Researcher: A phenylalanine stands out at this site on a PAAR domain-containing protein from an unclassified Variovorax. How does our nanobody meet it?

Target: MHDLPPAERESQLSSGGSGLPVIRVGDKTTHGGFVIEGIDDFKIDGVPVSGVGHKVVCPRCFGVHQIAEGSARTVVHGIPIATESMKTTCGALLIASQKRFCLDPSTILTSRTGQAA

Starting nanobody: QVKLEESGGGLVQAGRSLRLSCAASEHLDNAVMMGWFRQAPGKERESVAVIVTMFGSPSYADSVKGRFTISRDNAKKTLYLQMNSLKPEDTAVYYCAALFLRPGTYISWGQGTQVTVSS

Co-folded model of the target and the binder:
């Protein structure tokens, strides 16, 4: 888990805290869709975590869309990690299936961090 | 690419049933989702029932829950929509569709079948 500078936000993901739960492959959207991509080597409970640019299938908009928002502070392999309530490109909101591992809220910034691993 | 063809539409009295079929030219196992959609005159096309392959449990529009059932027979390469307790509001052209990620992302749509429900 990526830690960042502000006090308390350098710590790892935490359960039940003030943050929002992290999104993983298989998590649903408010359009009844679900996330189909994630970071294969960064997992919570054996399931890859997802972020900006990862594909989402949408039955309402019937197509493939992407996670459009992510944390400015928690970036893995250049990918800003998504949390519950962040948007997809078709306007759906992400819904986390796990509620234990959270990120502290942060302003969503346009990230250009194409950091290679 | 997989081609889809609907059948089973027609004129039916309110309260009766119809079963729509969607025949695929190839197996549907590789579709990430598949479903039935409908478009009434002057309205936008709406989702009726969708199977997201990963989840197994179908989702339904609120207006059809408890009356319509989506199912599939992989051996026959066919998707079905059982429509019970039909209402005049169900009158529309019904389309099946399936979304594939390989060889690239594409959606296959059927040509549509008319369902008309008379009172």
């Amino acid at each position: 888990m990526h830690d960042l500078p502000p006090a308390e936000r350098e710590s790892q993901l935490s359960s039940g805290g003030s943050g929002l739960p992290v999104i993983r492959v298989g998590d649903k959207t408010t359009h009844g869709g679900f996330v189909i991509e994630g970071i294969d080597d960064f997992k919570i409970d054996g399931v890859p975590v997802s972020g900006v640019g990862h594909k989402v299938v949408c039955p309402r908009c019937f197509g493939v869309h992407q996670i459009a928002e992510g944390s400015a502070r928690t970036v893995v392999h250049g990918i800003p990690i998504a949390t519950e309530s962040m948007k997809t490109t078709c306007g759906a909101l992400l819904i986390a299936s796990q509620k234990r591992f959270c990120l502290d809220p942060s302003t969503i910034l346009t990230s250009r961090t194409g950091q290679a691993a | 690419q997989v081609k889809l063809e609907e059948s089973g539409g027609g004129l039916v009295q309110a309260g009766r049933s119809l079963r729509l079929s969607c025949a695929a030219s190839e197996h549907l196992d590789n579709a990430v989702m598949m479903g039935w959609f409908r478009q009434a005159p002057g309205k936008e096309r709406e989702s009726v029932a969708v199977i997201v392959t990963m989840f197994g449990s179908p989702s339904y529009a609120d207006s059809v829950k408890g009356r319509f059932t989506i199912s599939r027979d992989n051996a026959k390469k066919t998707l079905y929509l059982q429509m019970n307790s039909l209402k005049p509001e169900d009158t529309a052209v019904y389309y099946c569709a399936a979304l594939f990620l390989r060889p690239g992302t594409y959606i296959s749509w059927g040509q549509g079948t008319q369902v008309t429900v008379s009172s």

Modeller: Every structure and outcome here is a computational prediction, and none comes from an assay. Numbering runs sequentially along each chain, without an antibody scheme. That phenylalanine, target F62, lies in a strand, surrounded by the binder's M33, F37, A97, L99 and I107. Nearby, the binder's V52, M54 and F55 in CDR2 cover target F34.

Researcher: What does L101G do in the binder's CDR3?

Modeller: The calculation disfavors it. L101 only grazes target I36 and V64, yet with glycine no reliable pose emerges. Glycine may make the loop too flexible.

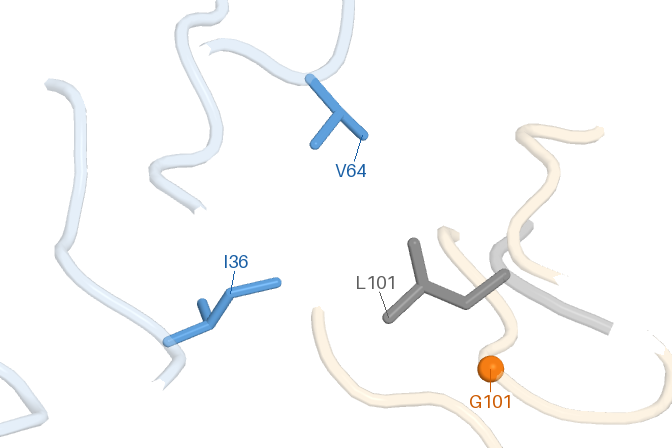
L101G near target I36 and V64, with the old side chain gray, the new one orange and target residues blue. In every panel, a dashed line is a polar contact in that particular model; the text goes by what most predictions agree on, which may be fewer bonds.

Researcher: And M33I+T105E?

Modeller: This pair is favored and becomes the parent sequence. In CDR1, I33 keeps methionine's contacts with target V57, C58, P59 and F62. In CDR3, E105 lies against target V64 as threonine did, and adds a salt bridge to target K55. Binder L99 also reaches target V57. The charge pairing is a plausible cause, though neither mutation is tested alone.

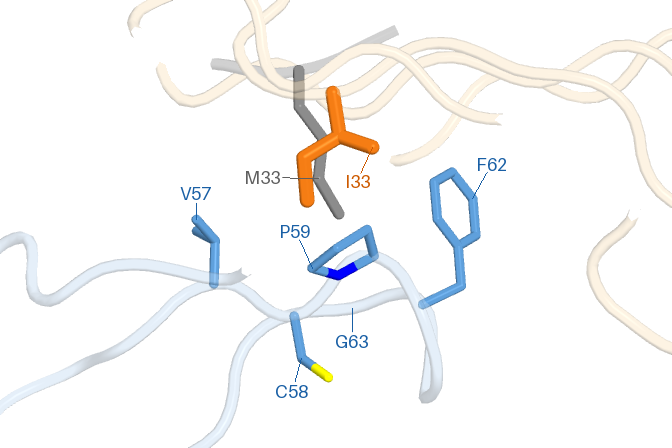
M33I beside target V57, C58, P59 and F62.

Researcher: How does M54L+E105F+I107L fare?

Modeller: It is strongly disfavored, and no dependable pose remains. In the parent sequence, M54 meets target G26 and F34, E105 pairs with target K55, and I107 rests on target F62. Phenylalanine cannot form that salt bridge, but either leucine could also contribute.

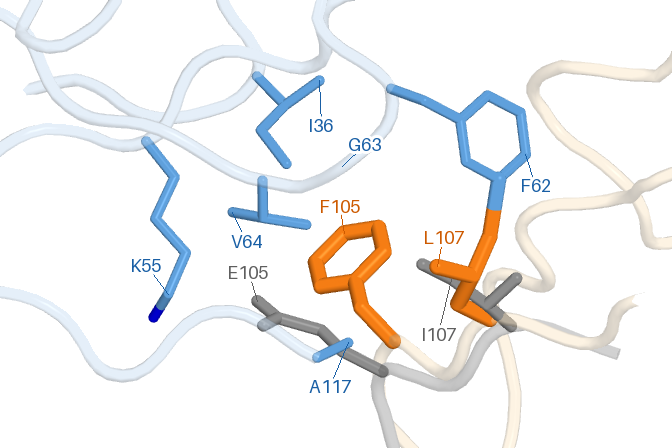
E105F and I107L near target K55, F62 and V64.

Researcher: What about I33L+V50L+F55L+L99M?

Modeller: The calculation disfavors that heavily, leaving the pose uncertain. Binder I33 and L99 normally contact target V57 and F62, V50 meets target P59, and F55 covers target K28 and F34. All the replacements are hydrophobic, which suggests that shape matters too.

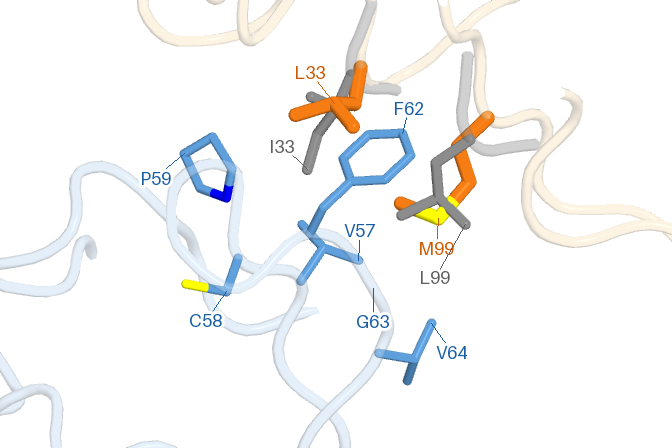
L99M and I33L laid onto the earlier pose, near target V57, F62 and V64.

Researcher: Does V32P+V52A change anything?

Modeller: It is disfavored. In CDR1, P32 sits closer against target V57 than valine did, but A52 loses target P59 and only brushes F34. Binder V50 gains target F62 and F55 gains target G26, while L99 and W109 come off F62. Alanine may be too small to span target F34 and P59.

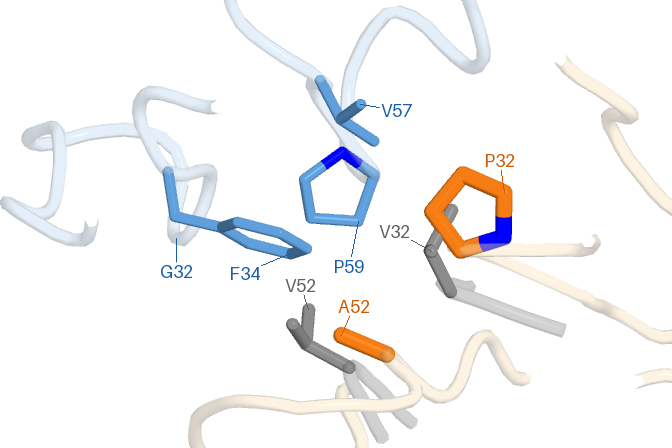
V52A and V32P beside target F34, V57 and P59.

Researcher: And A97Y, at the base of CDR3?

Modeller: Strongly disfavored by the calculation. A97 sits directly against target F62, and the tyrosine variant has no trustworthy pose. Its ring probably takes up space that F62 needs.

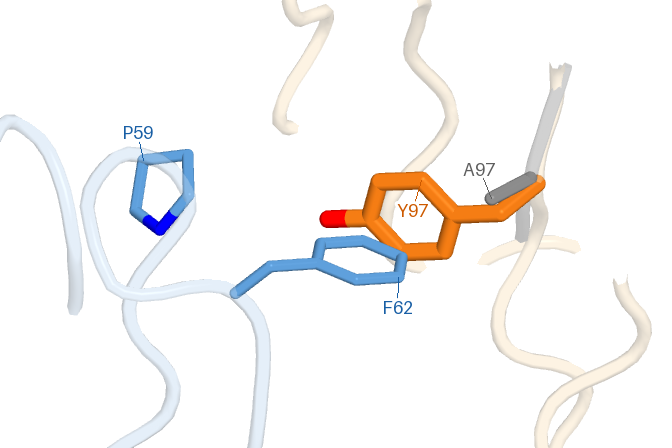
A97Y laid onto the earlier pose, near target P59 and F62.

Researcher: What does L101G do in the current parent sequence?

Modeller: Here it is heavily disfavored. L101 now lies against target I36, and glycine again leaves the pose unresolved. Both backgrounds suggest that leucine supports the loop, through contact or by restraining the backbone.

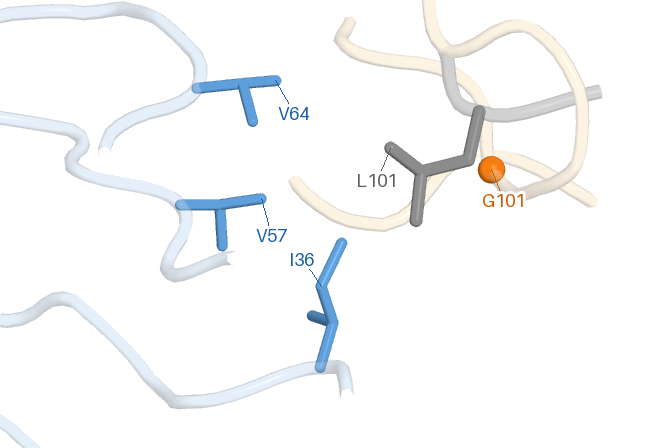
L101G near target I36, V57 and V64.

Researcher: How about I33V+V52S+F55Y+I107N?

Modeller: The calculation disfavors the set. Y55 keeps target K28 and F34 and adds a hydrogen bond to the target's G26 backbone, while N107 still meets target F62. But V33 trades target C58, P59 and F62 for F34, S52 loses target P59 and scarcely reaches F34, and E105 packs less against target K55. Lost hydrophobic packing may outweigh the new bond.

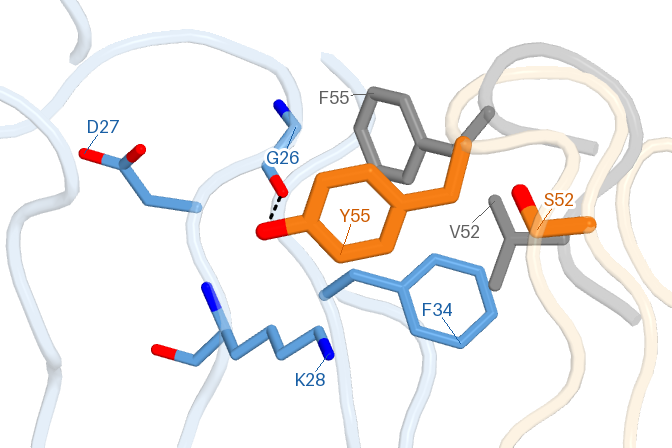
F55Y and V52S near target G26, K28 and F34, with the old binder laid onto the new pose.

Researcher: What happens with A98F in CDR3?

Modeller: The calculation is essentially indifferent, so the parent sequence stays. Alanine and phenylalanine both just skim target F62. Presumably this side chain points away from it.

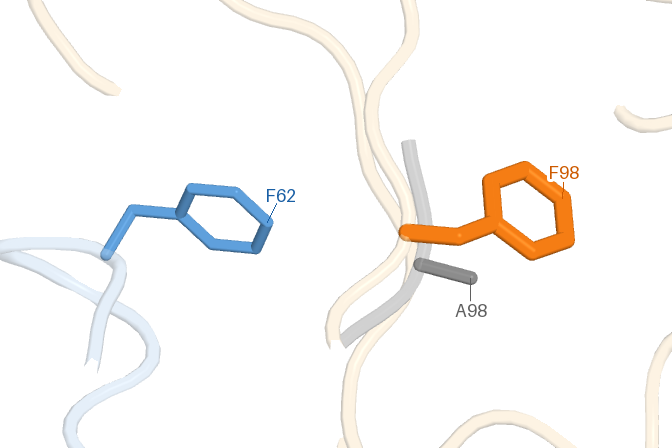
A98F near target F62.

Researcher: And I107S by itself?

Modeller: It is favored, and carried forward. Serine contacts target F62 just as isoleucine did, so the contacts do not explain the gain. A large hydrophobic side chain appears dispensable here.

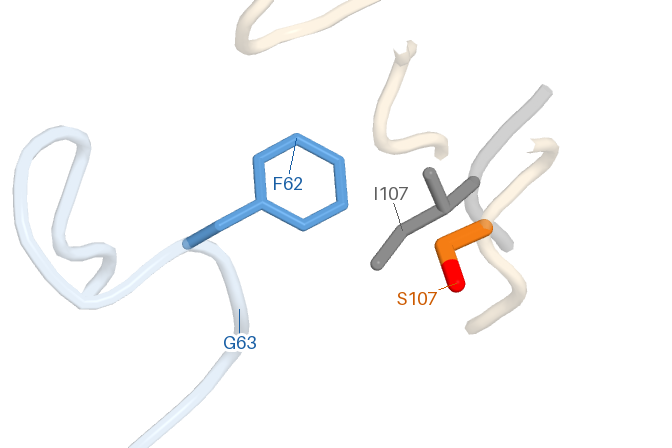
I107S beside target F62 and G63.

Researcher: What comes of F55I+L101E?

Modeller: The pair is sharply disfavored, with no convincing pose. The binder gives up the ring covering target K28 and F34, and puts a charge where leucine met the nonpolar target residues I36 and V57. Either could be costly.

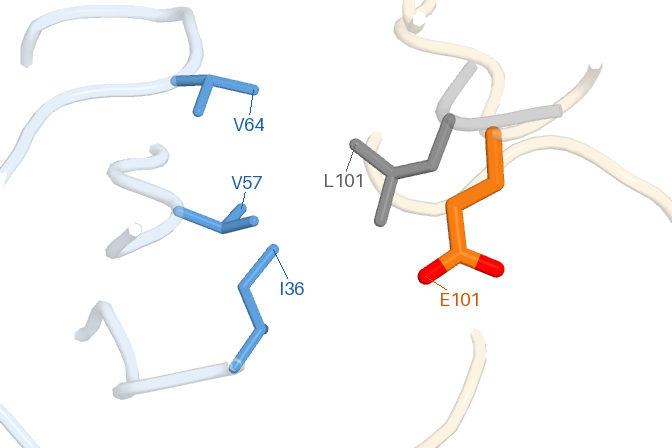
L101E laid onto the earlier pose, near target I36, V57 and V64.

Researcher: And L101Y+E105Y?

Modeller: These are disfavored. Y101 makes no lasting contact, where leucine reached target I36 and V57. Y105 lies against target I36 and V64 but cannot keep the salt bridge to K55. Its packing seems not to repay those losses.

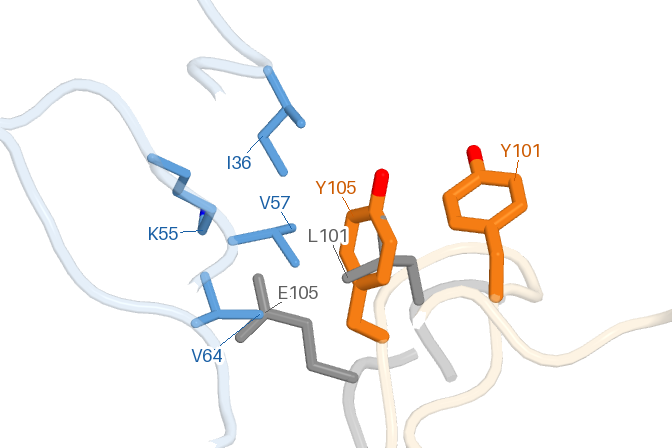
E105Y and L101Y near target I36, K55, V57 and V64.

Researcher: How does I33M+V52I+P58I+S107I do?

Modeller: The calculation favors it, making it the parent sequence. M33 keeps isoleucine's contacts and adds target G63. I52 still spans target F34 and P59, I107 stays on target F62, and binder position 58 remains off the interface. Framework S47 now hydrogen bonds to the target's P59 backbone and meets R60, and V50 reaches target F62. Meanwhile L101 eases off target I36, and E105 packs less against target K55. The binder may sit better on the target's P59 loop, but no single mutation can be credited.

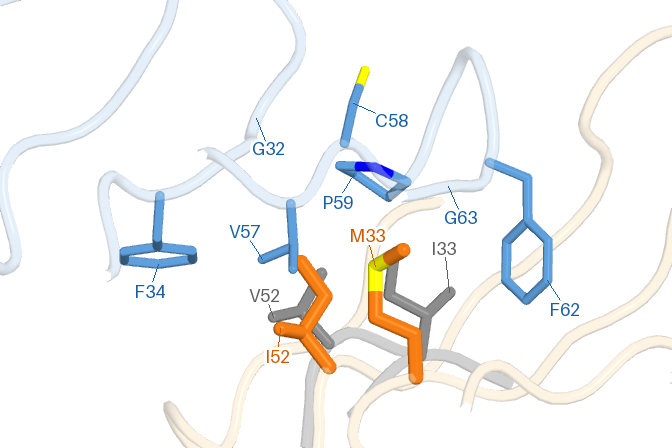
I33M and V52I beside target F34, V57, P59 and F62.

Researcher: What about G35L+S57R?

Modeller: They are strongly disfavored. Binder G35 in CDR1 grazes target F62, whereas leucine makes no stable contact. In CDR2, R57 only brushes target F34, as serine did. The pose shifts: L99 gains target V57, but M33 loses target C58 and F62, and S47 loses target R60. Added bulk may displace the target.

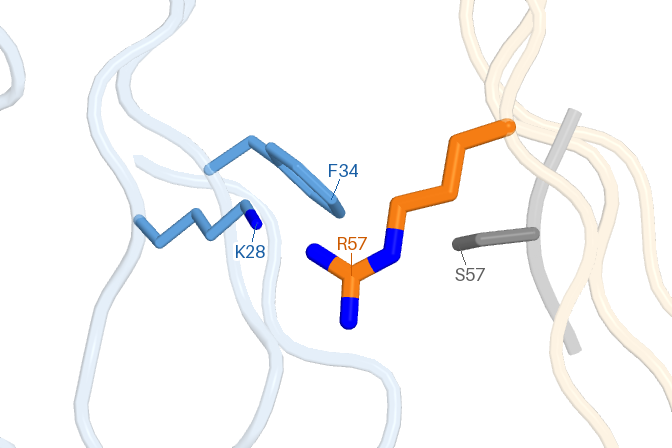
S57R near target K28 and F34.

Researcher: And D29S+G56S+R102E, with a mutation in each CDR?

Modeller: This combination is favored and becomes the parent sequence. None of these positions contacts the target steadily, before or after, so the contacts offer no explanation. Loop shape or overall charge might be involved.

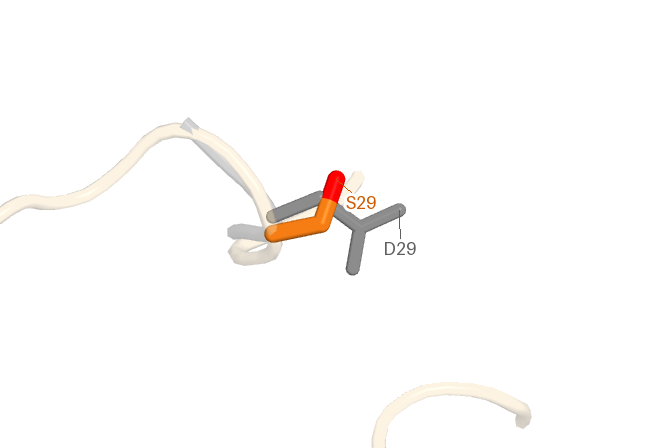
D29S, with no target residue close enough to be drawn.

Researcher: What does G35L do alone?

Modeller: The calculation disfavors it heavily. Glycine has no steady contact here, and leucine just skims target P59 and F62. Binder M33 and V50 lose target F62, and S47 loses target R60. Binder R45, F55 and L99 pick up target F62, V25 and V57, respectively, apparently without compensating. In both trials with this leucine, it seems to crowd the space around F62.

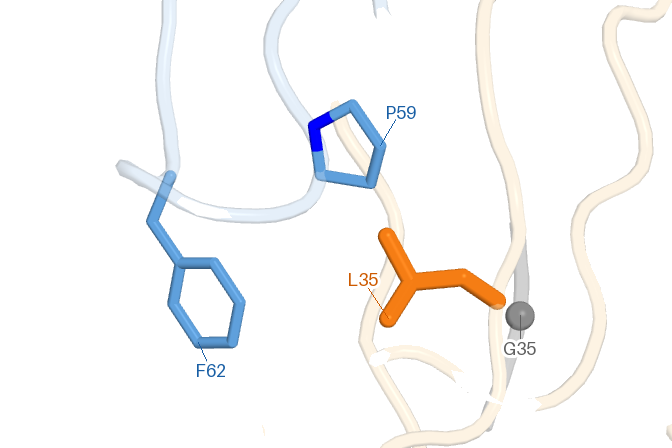
G35L near target P59 and F62, with the old binder laid onto the new pose.

Researcher: How is M33L+M34L+L101F+E105P received?

Modeller: It is strongly disfavored. L33 loses target C58, and L34 grazes target F62 as methionine did. F101 packs more closely on target I36 and V64, and binder V32 gains target V57. However, P105 loses the K55 salt bridge and most of its contact with target V64, and W109 leaves target F62. The lost bridge and proline's rigidity are suspects, though neither is isolated.

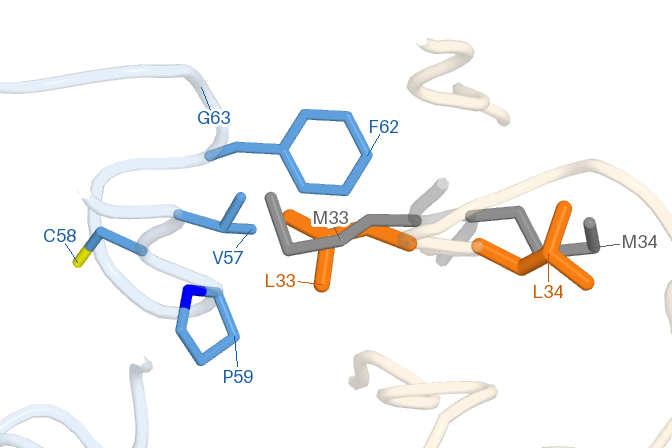
M33L and M34L near target V57, C58, P59 and F62.

Researcher: And M54F+S57W in CDR2?

Modeller: That pair is heavily disfavored. Binder position 54 moves from target I36 to F34. W57 keeps serine's contact with target F34 and adds K28, while binder V32 gains target V57. The extra contacts do not explain the decline, though the new rings may compete for room around F34.

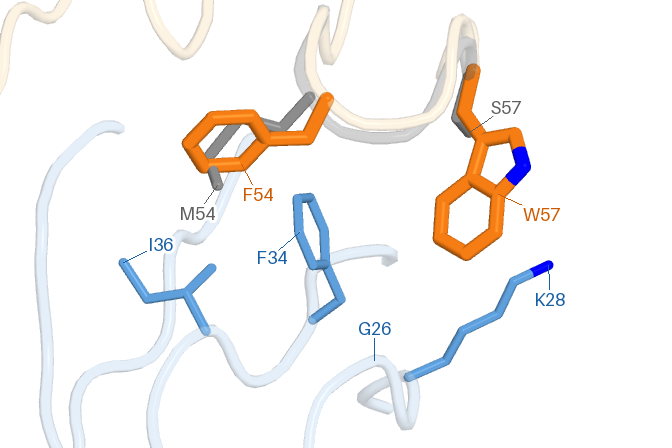
S57W and M54F near target K28, F34 and I36.

Researcher: What about T53D in the same loop?

Modeller: It is neither favored nor disfavored, and the parent sequence stays. Neither residue makes steady contact with the target, so the charge probably faces solvent.

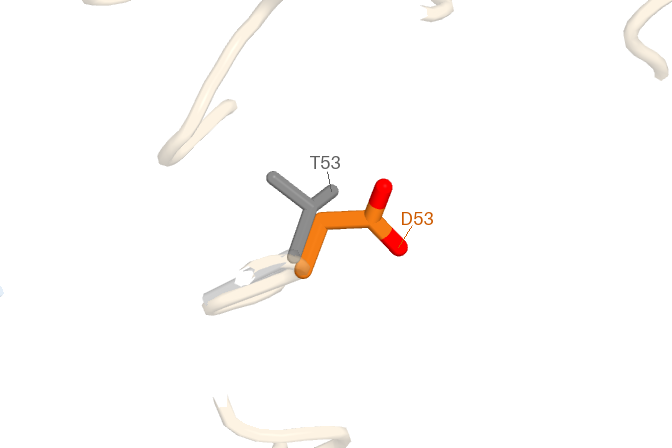
T53D, with no target residue near enough to be drawn.

Researcher: Which design is best overall?

Modeller: The parent sequence from the D29S+G56S+R102E trial. Relative to the start it carries D29S+V52I+G56S+P58I+R102E+T105E, with M33 and I107 restored. The calculation favors it far above the starting design, and its predicted interface is confident.

Final nanobody: QVKLEESGGGLVQAGRSLRLSCAASEHLSNAVMMGWFRQAPGKERESVAVIITMFSSISYADSVKGRFTISRDNAKKTLYLQMNSLKPEDTAVYYCAALFLEPGEYISWGQGTQVTVSS

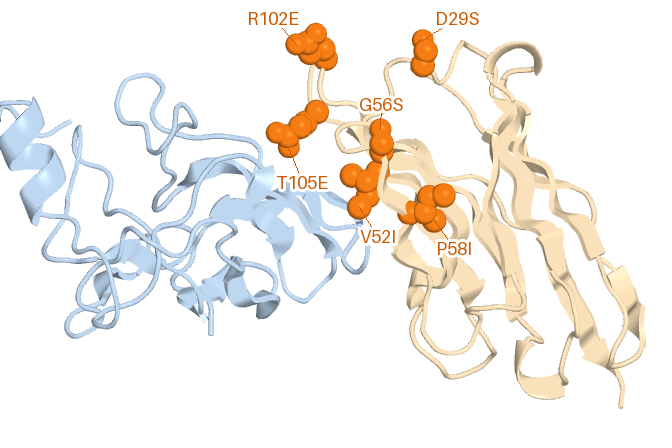
The final complex, with the target pale blue, the binder pale orange and side chains that differ from the start as orange spheres.

Researcher: So what does this target want from a binder?

Modeller: The predictions favor a mostly hydrophobic pocket around target F62, formed by binder M33, F37, V50, A97, L99, I107 and W109. Isoleucine at 33 and serine at 107 also appear in favored designs, while binder positions 35 and 97 should stay small. Around target F34 and I36, the predictions favor valine or isoleucine at 52, with M54, F55 and a small residue at 57. At the edges, binder S47 bonds to the target's P59 backbone and E105 pairs with target K55.

The calculation argues against glycine at 101, leucine at 35 and tyrosine at 97, each tested alone. Shrinking 52, replacing E105 and putting large aromatics at 54 and 57 are also disfavored, though only in combinations. Extra contacts alone do not ensure better predicted binding.